# Shaping a nanobody interface against a Paenibacillus carrier domain

The target is a carrier domain-containing protein from Paenibacillus, or possibly one domain of it: MNKFELVQSIISKIMNVPVEKVTLESVKSDFEHWDSLNQLNLVMELEAIFNVSIPIDEIANIDSVESILHILNSIHN

The starting binder is a 115-residue nanobody (VHH): QLQLVESGGGLVQAGGSMRLSCAASRNIGGYLNGWHRQAPGKQRELVAKIASNGTRYADSVKGRFTISRDNTKNTVYLQMNSLKVEDTAVYYCVAYDADDGETYWGQGTQVTVSS

Backbone model:
Amino acid sequence: MNKFELVQSIISKIMNVPVEKVTLESVKSDFEHWDSLNQLNLVMELEAIFNVSIPIDEIANIDSVESILHILNSIHN
Amino acid sequence: QLQLVESGGGLVQAGGSMRLSCAASRNIGGYLNGWHRQAPGKQRELVAKIASNGTRYADSVKGRFTISRDNTKNTVYLQMNSLKVEDTAVYYCVAYDADDGETYWGQGTQVTVSS
């Protein structure tokens, strides 16, 4: 699966929505269950699946599928 | 304002074990908790972190260190086994609150591993 498909699956799982509801244009406000707790759950799952460490100061910047993909591309290596 | 106080540091021989504690001034169940360390002349680095859905560790400590927390005691722990001289550092407890976007740090506790 490509990065988007992995991110799509993670958000579907954490936010308890069908995978098709998660698109490249999706933002935090599109999801009822994207609250403070699930923000942290999302970060931990992203780190586990992509085997990366997301800096603490970047956590607040995760507010959309686009922002997630940007962060993953910037710290990938 | 969340306050974090580390304890349990000290001198230990290589191969030994030590347990650090981090007492929080209020409930920590909704936070991202962790331990960072800073050795002399080095940048502060992540050691371990814990959230409601799991834990993660730096590669250098995997299999030797275990992070845990007890929400009834508002305390985060770091169990350190098979200690190496390279583990010598000041260890800092950290908590991130996603509600306000704030990061809270303890004052640190010294861990010294002697050969």
């Amino acid at each position: 699966m490509n990065k988007f498909e992995l991110v799509q699956s993670i958000i579907s799982k954490i936010m308890n929505v069908p995978v098709e509801k998660v698109t490249l244009e999706s933002v935090k406000s599109d999801f009822e269950h994207w609250d403070s707790l699930n923000q942290l759950n999302l970060v931990m799952e992203l780190e586990a699946i992509f085997n990366v460490s997301i800096p603490i100061d970047e956590i607040a910047n995760i507010d959309s599928v686009e922002s997630i993909l940007h962060i993953l591309n910037s710290i990938h290596n | 304002q969340l306050q974090l106080v580390e304890s349990g540091g000290g001198l230990v021989q290589a191969g030994g074990s030590m347990r650090l504690s981090c007492a929080a001034s209020r409930n920590i169940g909704g936070y991202l908790n962790g331990w960072h360390r800073q050795a002399p002349g080095k940048q502060r680095e992540l050691v371990a972190k814990i959230a409601s859905n799991g834990t993660r560790y730096a590669d250098s400590v995997k299999g030797r260190f275990t992070i845990s927390r007890d929400n009834t005691k508002n305390t985060v722990y770091l169990q350190m086994n098979s200690l190496k001289v390279e583990d010598t550092a000041v260890y800092y407890c950290v908590a991130y609150d996603a509600d306000d976007g704030e990061t809270y740090w303890g004052q640190g506790t010294q861990v010294t591993v002697s050969s």

The site is mostly helical. Target Leu40, Met44, Ile56 and Ile59 form a hydrophobic patch, with polar and charged residues such as Lys28, Ser36, Glu47 and Asp57 around it. The nanobody meets this surface with all three CDR loops and part of its framework. Numbering is sequential along each chain and follows no antibody scheme.

Nothing here has been measured: every structure and every outcome is a computed prediction. Each mutant adds one substitution to the working design, the best one so far, and is compared with it.

## 1. N53W

For the N53W mutant, the predicted strength of binding holds about steady. In CDR2, Asn53 only grazes target Asn41 and Met44, whereas tryptophan lies against Leu40 and Met44. Binder Leu46 also picks up target Pro55, but binder Leu32 loses target Leu40, and binder Asp99 loses its hydrogen bond to target Ser36. Gains and losses may cancel, and the starting design stays.

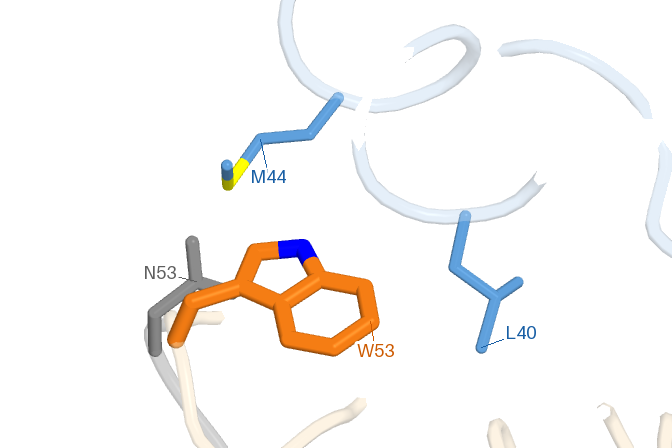
N53W near target Leu40 and Met44, with the old binder laid onto the new pose, the old side chain gray, the new one orange and target residues blue. Here and below, any dashes link polar atoms that lie close in one sampled model; the discussion ignores those that don't recur across predictions.

## 2. L32I

L32I is evaluated for its effect on binding, and the computed call is favorable. Both isomers rest on target Leu40 and Ile59 from this CDR1 position. Elsewhere, binder Leu46 gains contact with target Pro55, while binder Asp99 lets go of target Ser36. Isoleucine branches closer to the backbone and may fit the patch better, though the contacts do not settle the cause. L32I enters the working design.

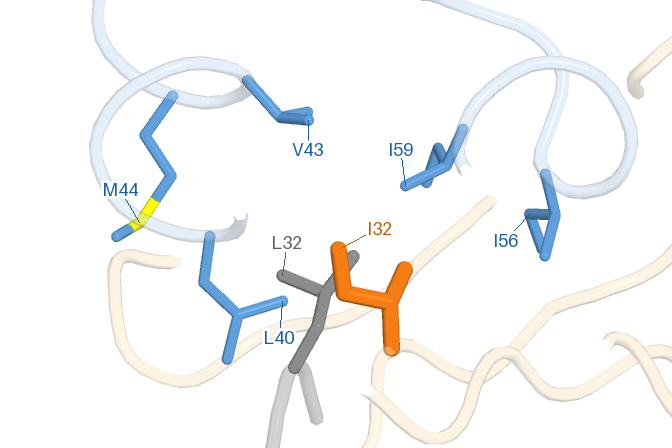
L32I with target Leu40, Val43, Met44, Ile56 and Ile59.

## 3. N53W

Modeled here is N53W again, now alongside Ile32, and it appears to enhance binding. Asn53 leans on target Met44 alone, while the broad indole ring covers both Leu40 and Met44. This time no contacts are lost elsewhere, which may be why the extra hydrophobic coverage pays off. A substitution that is neutral in one background can help in another, and Trp53 is kept.

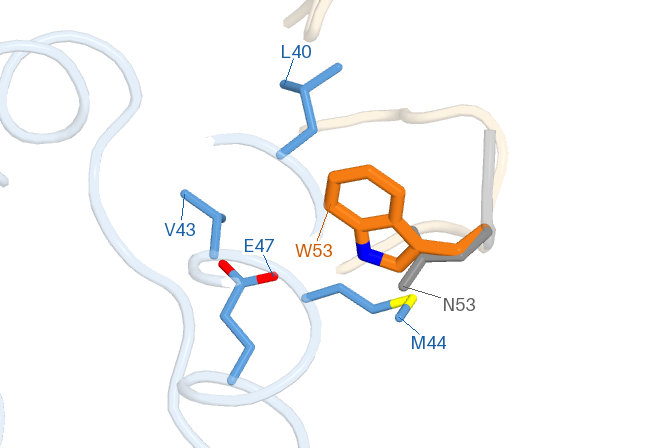
N53W with target Leu40, Val43, Met44 and Glu47.

## 4. K49F

The predicted verdict on K49F is a severely impaired binder. Lys49 in CDR2 forms a salt bridge with target Glu47, donates a hydrogen bond to the Ile54 backbone and touches Ile56. The mutant cannot be placed on the target with confidence, plausibly because phenylalanine can supply neither polar interaction. Lys49 stays.

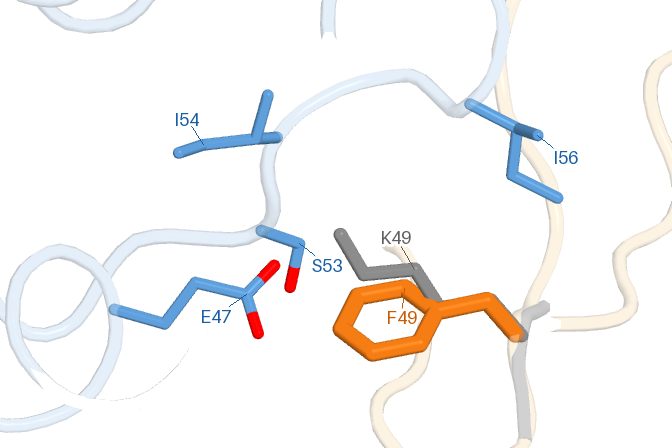
K49F laid onto the earlier design's pose, with target Glu47, Ser53, Ile54 and Ile56.

## 5. R56L

With R56L on the binder, predicted affinity falls far below that of the working design. Arg56, also in CDR2, makes a second salt bridge to target Glu47, hydrogen bonds to the backbones of Glu47 and Val52, and lies along Glu47 and Ser53. No reliable pose emerges for the mutant. Leucine is shorter and its side chain has no donors, so it probably forfeits this network. Arg56 is retained.

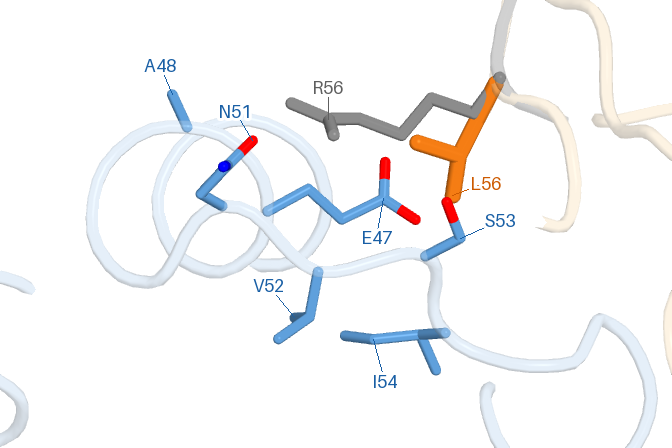
R56L laid onto the earlier design's pose, near target Glu47, Val52 and Ser53.

## 6. Y96R

For Y96R, the expected strength of binding shrinks drastically. Tyr96 in CDR3 spreads its ring over target Leu40, Ile59 and Ala60. The mutant's placement is too uncertain to read contacts from, but a charged, flexible arginine is likely a poor match for three nonpolar side chains. The working design keeps its tyrosine.

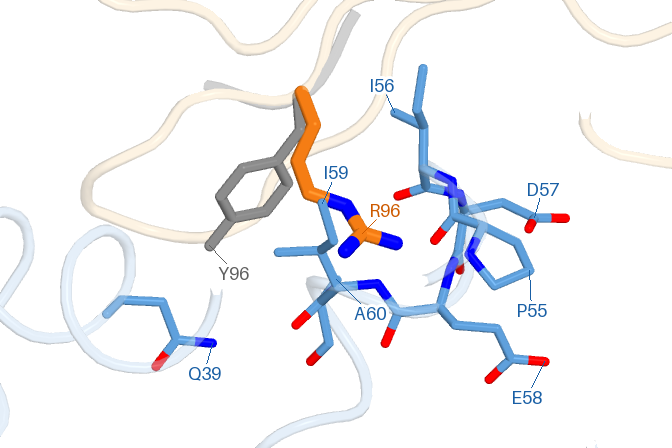
Y96R laid onto the earlier design's pose, near target Gln39, Ile56, Ile59 and Ala60.

## 7. G101R

G101R is assessed next, and the predicted effect on binding is neutral. Gly101 in CDR3 hardly reaches target Ala60. Arginine adds hydrogen bonds to target Gln39 and the backbones of Ala60 and Ile62, but it also presses against Lys28, bringing two positive charges together. Meanwhile, target Ser36 trades a hydrogen bond with the backbone of binder Ala98 for one with binder Asp99. Repulsion may offset the added bonds, and the substitution is not adopted.

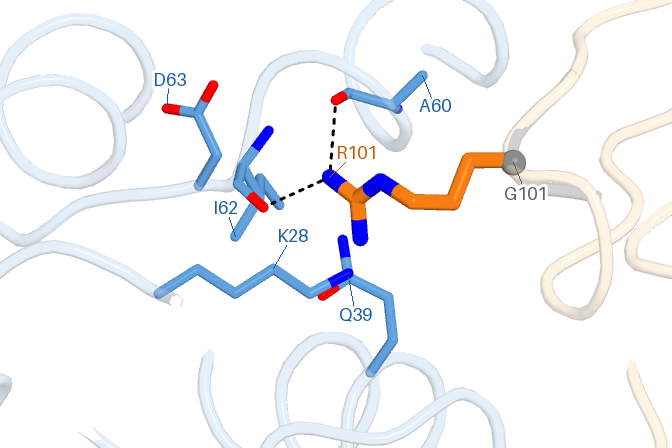
G101R with target Lys28, Gln39, Ala60 and Ile62.

## 8. T103Y

The model in this case carries T103Y, which appears to impair binding greatly. Thr103 in CDR3 sits against target Asp57, and with tyrosine there is no trustworthy bound arrangement. The ring may be too bulky for a place that accommodates a small polar side chain. Thr103 remains.

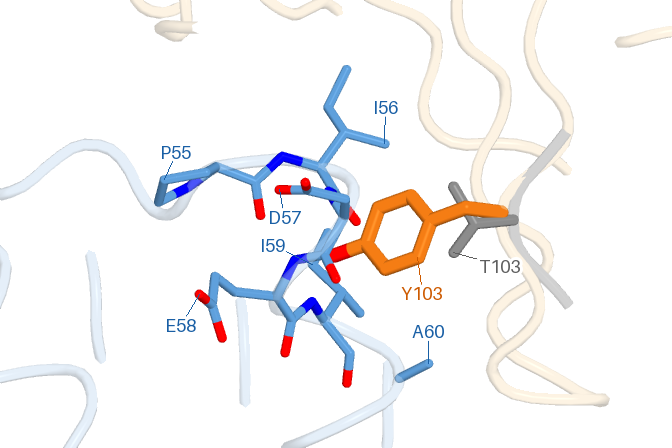
T103Y laid onto the earlier design's pose, with target residues Pro55 through Ala60.

## 9. G101D

For G101D, the computed verdict is an improved binder. Where glycine only brushes target Ala60, aspartate settles against it and forms a salt bridge with Lys28. Target Ser36 again switches from the backbone of binder Ala98 to binder Asp99. That switch also accompanies the neutral G101R, so complementing the charge of Lys28 is the likelier source of the gain. Asp101 joins Ile32 and Trp53 in the working design.

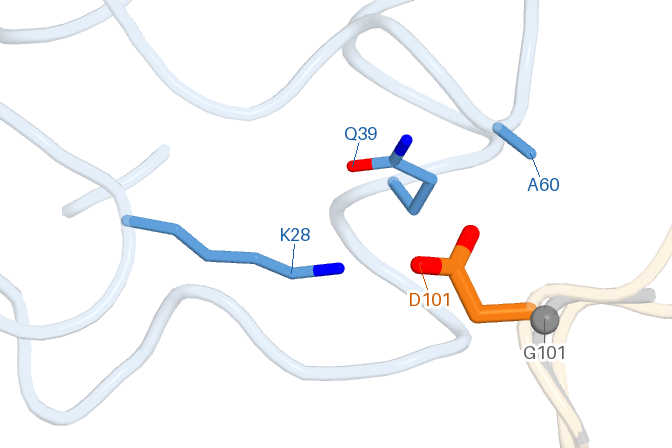
G101D with target Lys28, Gln39 and Ala60.

## 10. A95W

With A95W, predicted affinity decreases relative to the working design. Alanine at this CDR3 position scarcely meets target Ile56, and the much larger tryptophan does no more. Binder His36 gains contact with target Asp57, while binder Asp99 loses its bond to target Ser36. The added bulk may disturb the loop without covering more of the target. Ala95 stays.

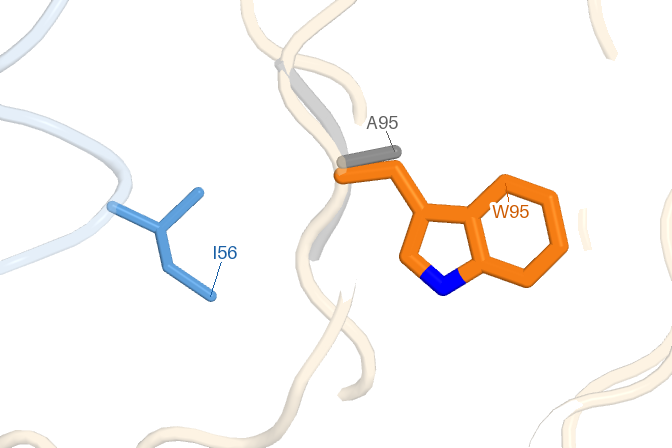
A95W beside target Ile56.

## 11. D99E

For the D99E mutant, the modeled strength of binding persists. Aspartate and glutamate both hydrogen bond to target Ser36 from CDR3. The charge is the same, and the loop seems able to absorb one extra methylene group. With no clear gain, the working design keeps Asp99.

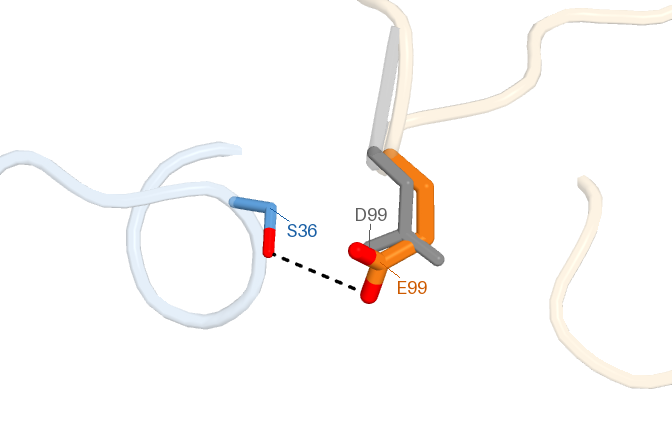
D99E beside target Ser36.

## 12. Y96A

Y96A is evaluated for binding, and the prediction is strongly unfavorable. Tyr96 now contacts target Gln39, Leu40, Ile59 and Ala60, whereas alanine merely skims Ile56. Its neighbors suffer too: binder Ala98 comes away from target Ser36, and binder Asp101 from target Ala60. Together with Y96R, this suggests that the position needs both bulk and a largely nonpolar face. Tyr96 is retained.

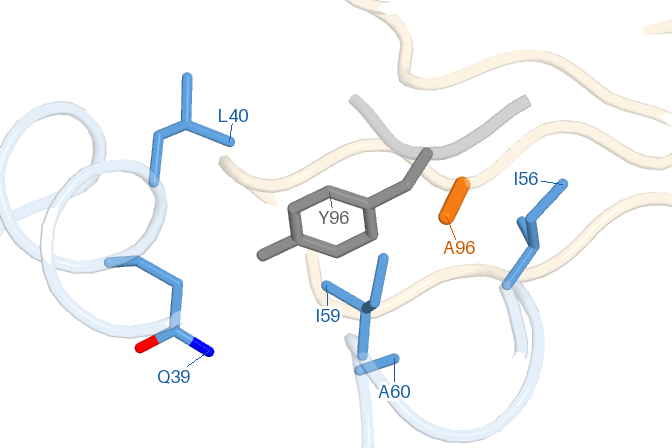
Y96A with target Gln39, Leu40, Ile56, Ile59 and Ala60.

## 13. I32M

What is modeled here is I32M, and it appears to weaken binding sharply. Ile32 bridges target Leu40 and Ile59, but methionine holds only Ile59. Leucine and isoleucine both reach the pair, so a branched shape seems to matter beyond hydrophobicity alone. Ile32 stays.

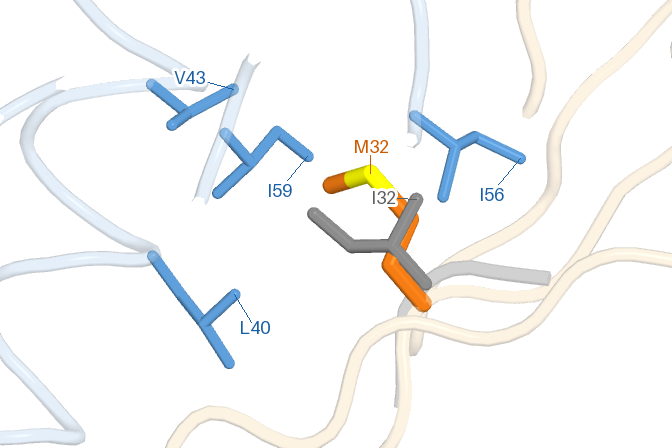
I32M with target Leu40, Val43, Ile56 and Ile59.

## 14. A95V

The predicted verdict on A95V is an equivalent binder. Like alanine, valine makes only glancing contact with target Ile56. The bond from binder Asp99 to target Ser36 disappears, as it does with A95W, so that loss alone is unlikely to explain the tryptophan's penalty. The position seems to tolerate a small increase in size, but valine is not carried forward.

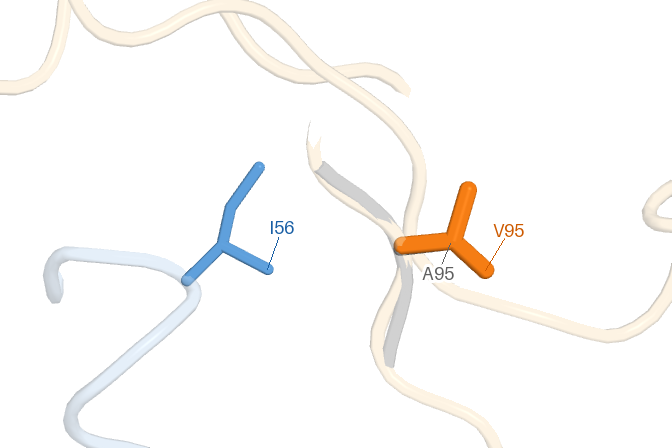
A95V beside target Ile56.

## 15. T103Y

With T103Y on a binder that now carries Asp101, computed affinity drops far below that of the working design. This time there is a pose to inspect. Threonine touches only target Asp57, while tyrosine contacts Ile56, Asp57 and Ala60 and hydrogen bonds to the backbones of Asp57, Ile59 and Ala60. Binder Ile32 also gains target Ile56, and binder His36 gains target Asp57.

These added contacts do not explain the loss, although crowding is one possibility. A busier interface need not be a better one, and Thr103 stays.

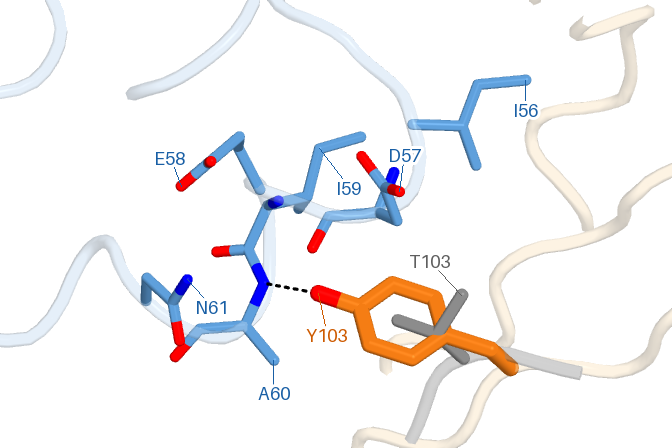
T103Y with target residues Ile56 through Asn61.

## 16. W53G

For W53G, the predicted strength of binding shrinks. Trp53 covers target Leu40 and Met44, and glycine leaves only a faint contact with Met44. This supports the idea that the indole helps by burying that part of the hydrophobic patch. Trp53 is kept.

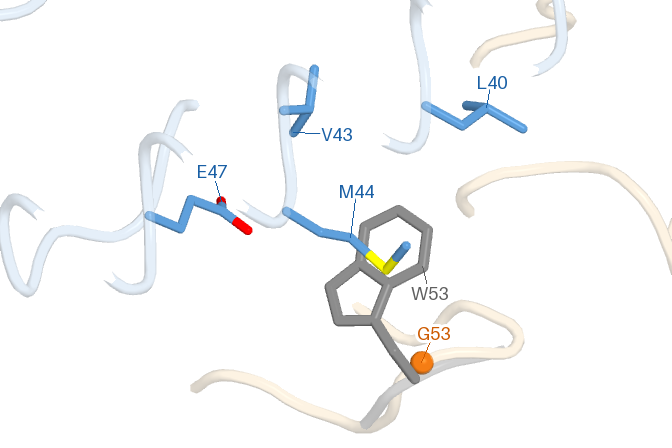
W53G with target Leu40, Val43, Met44 and Glu47.

## 17. V94I

V94I is evaluated for its effect on binding, and the computed call is very unfavorable. Val94, at the base of CDR3, rests on target Ile56, and the mutant yields no dependable pose. Isoleucine is just one carbon larger, which suggests a fit with little room to spare. Val94 remains.

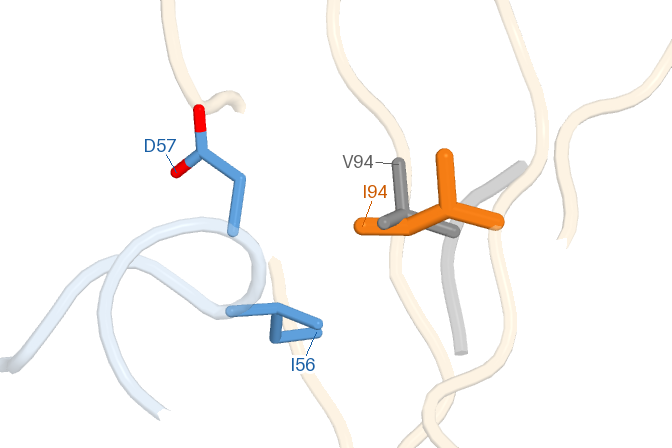
V94I laid onto the earlier design's pose, with target Ile56 and Asp57.

## The resulting design

The best design overall carries L32I, N53W and G101D, and is predicted to be a far better binder than the start: QLQLVESGGGLVQAGGSMRLSCAASRNIGGYINGWHRQAPGKQRELVAKIASWGTRYADSVKGRFTISRDNTKNTVYLQMNSLKVEDTAVYYCVAYDADDDETYWGQGTQVTVSS

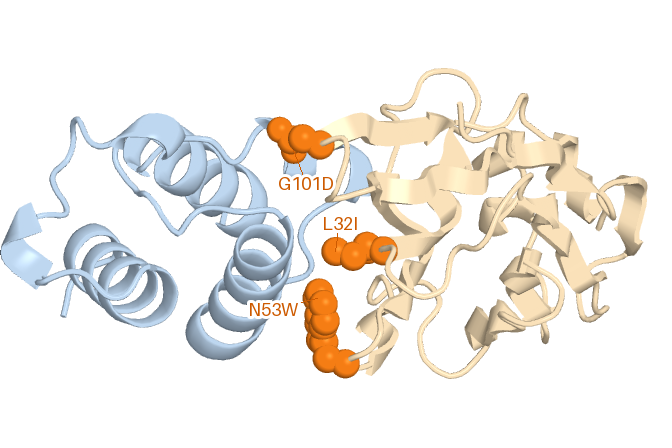
The whole final complex, with the target pale blue, the binder pale orange and the side chains that differ from the start as orange spheres.

## What this target wants from a binder

Over the hydrophobic patch, the predictions favor nonpolar side chains of particular shapes. Branched Ile32 and aromatic Tyr96 on the binder both span target Leu40 and Ile59. Binder Trp53 covers target Leu40 and Met44, with a benefit seen once Ile32 is present, and compact binder Val94 meets target Ile56. Framework His36 and Leu46 add contacts with target Pro55 and Ile56, and framework Arg44 pairs with target Asp57, though none of these three is varied.

Around the patch, the predictions favor complementary charge: positive Lys49 and Arg56 for target Glu47 and the nearby backbone, and negative Asp101 for target Lys28. Binder position 99 accepts either acidic residue opposite target Ser36, and position 95 accepts alanine or valine.

The binder changes to avoid are hydrophobic replacements at 49 and 56, loss of the ring at 53 or 96, and methionine at 32. Extra bulk is also disfavored as isoleucine at 94, tryptophan at 95 or tyrosine at 103, even when it brings more contacts.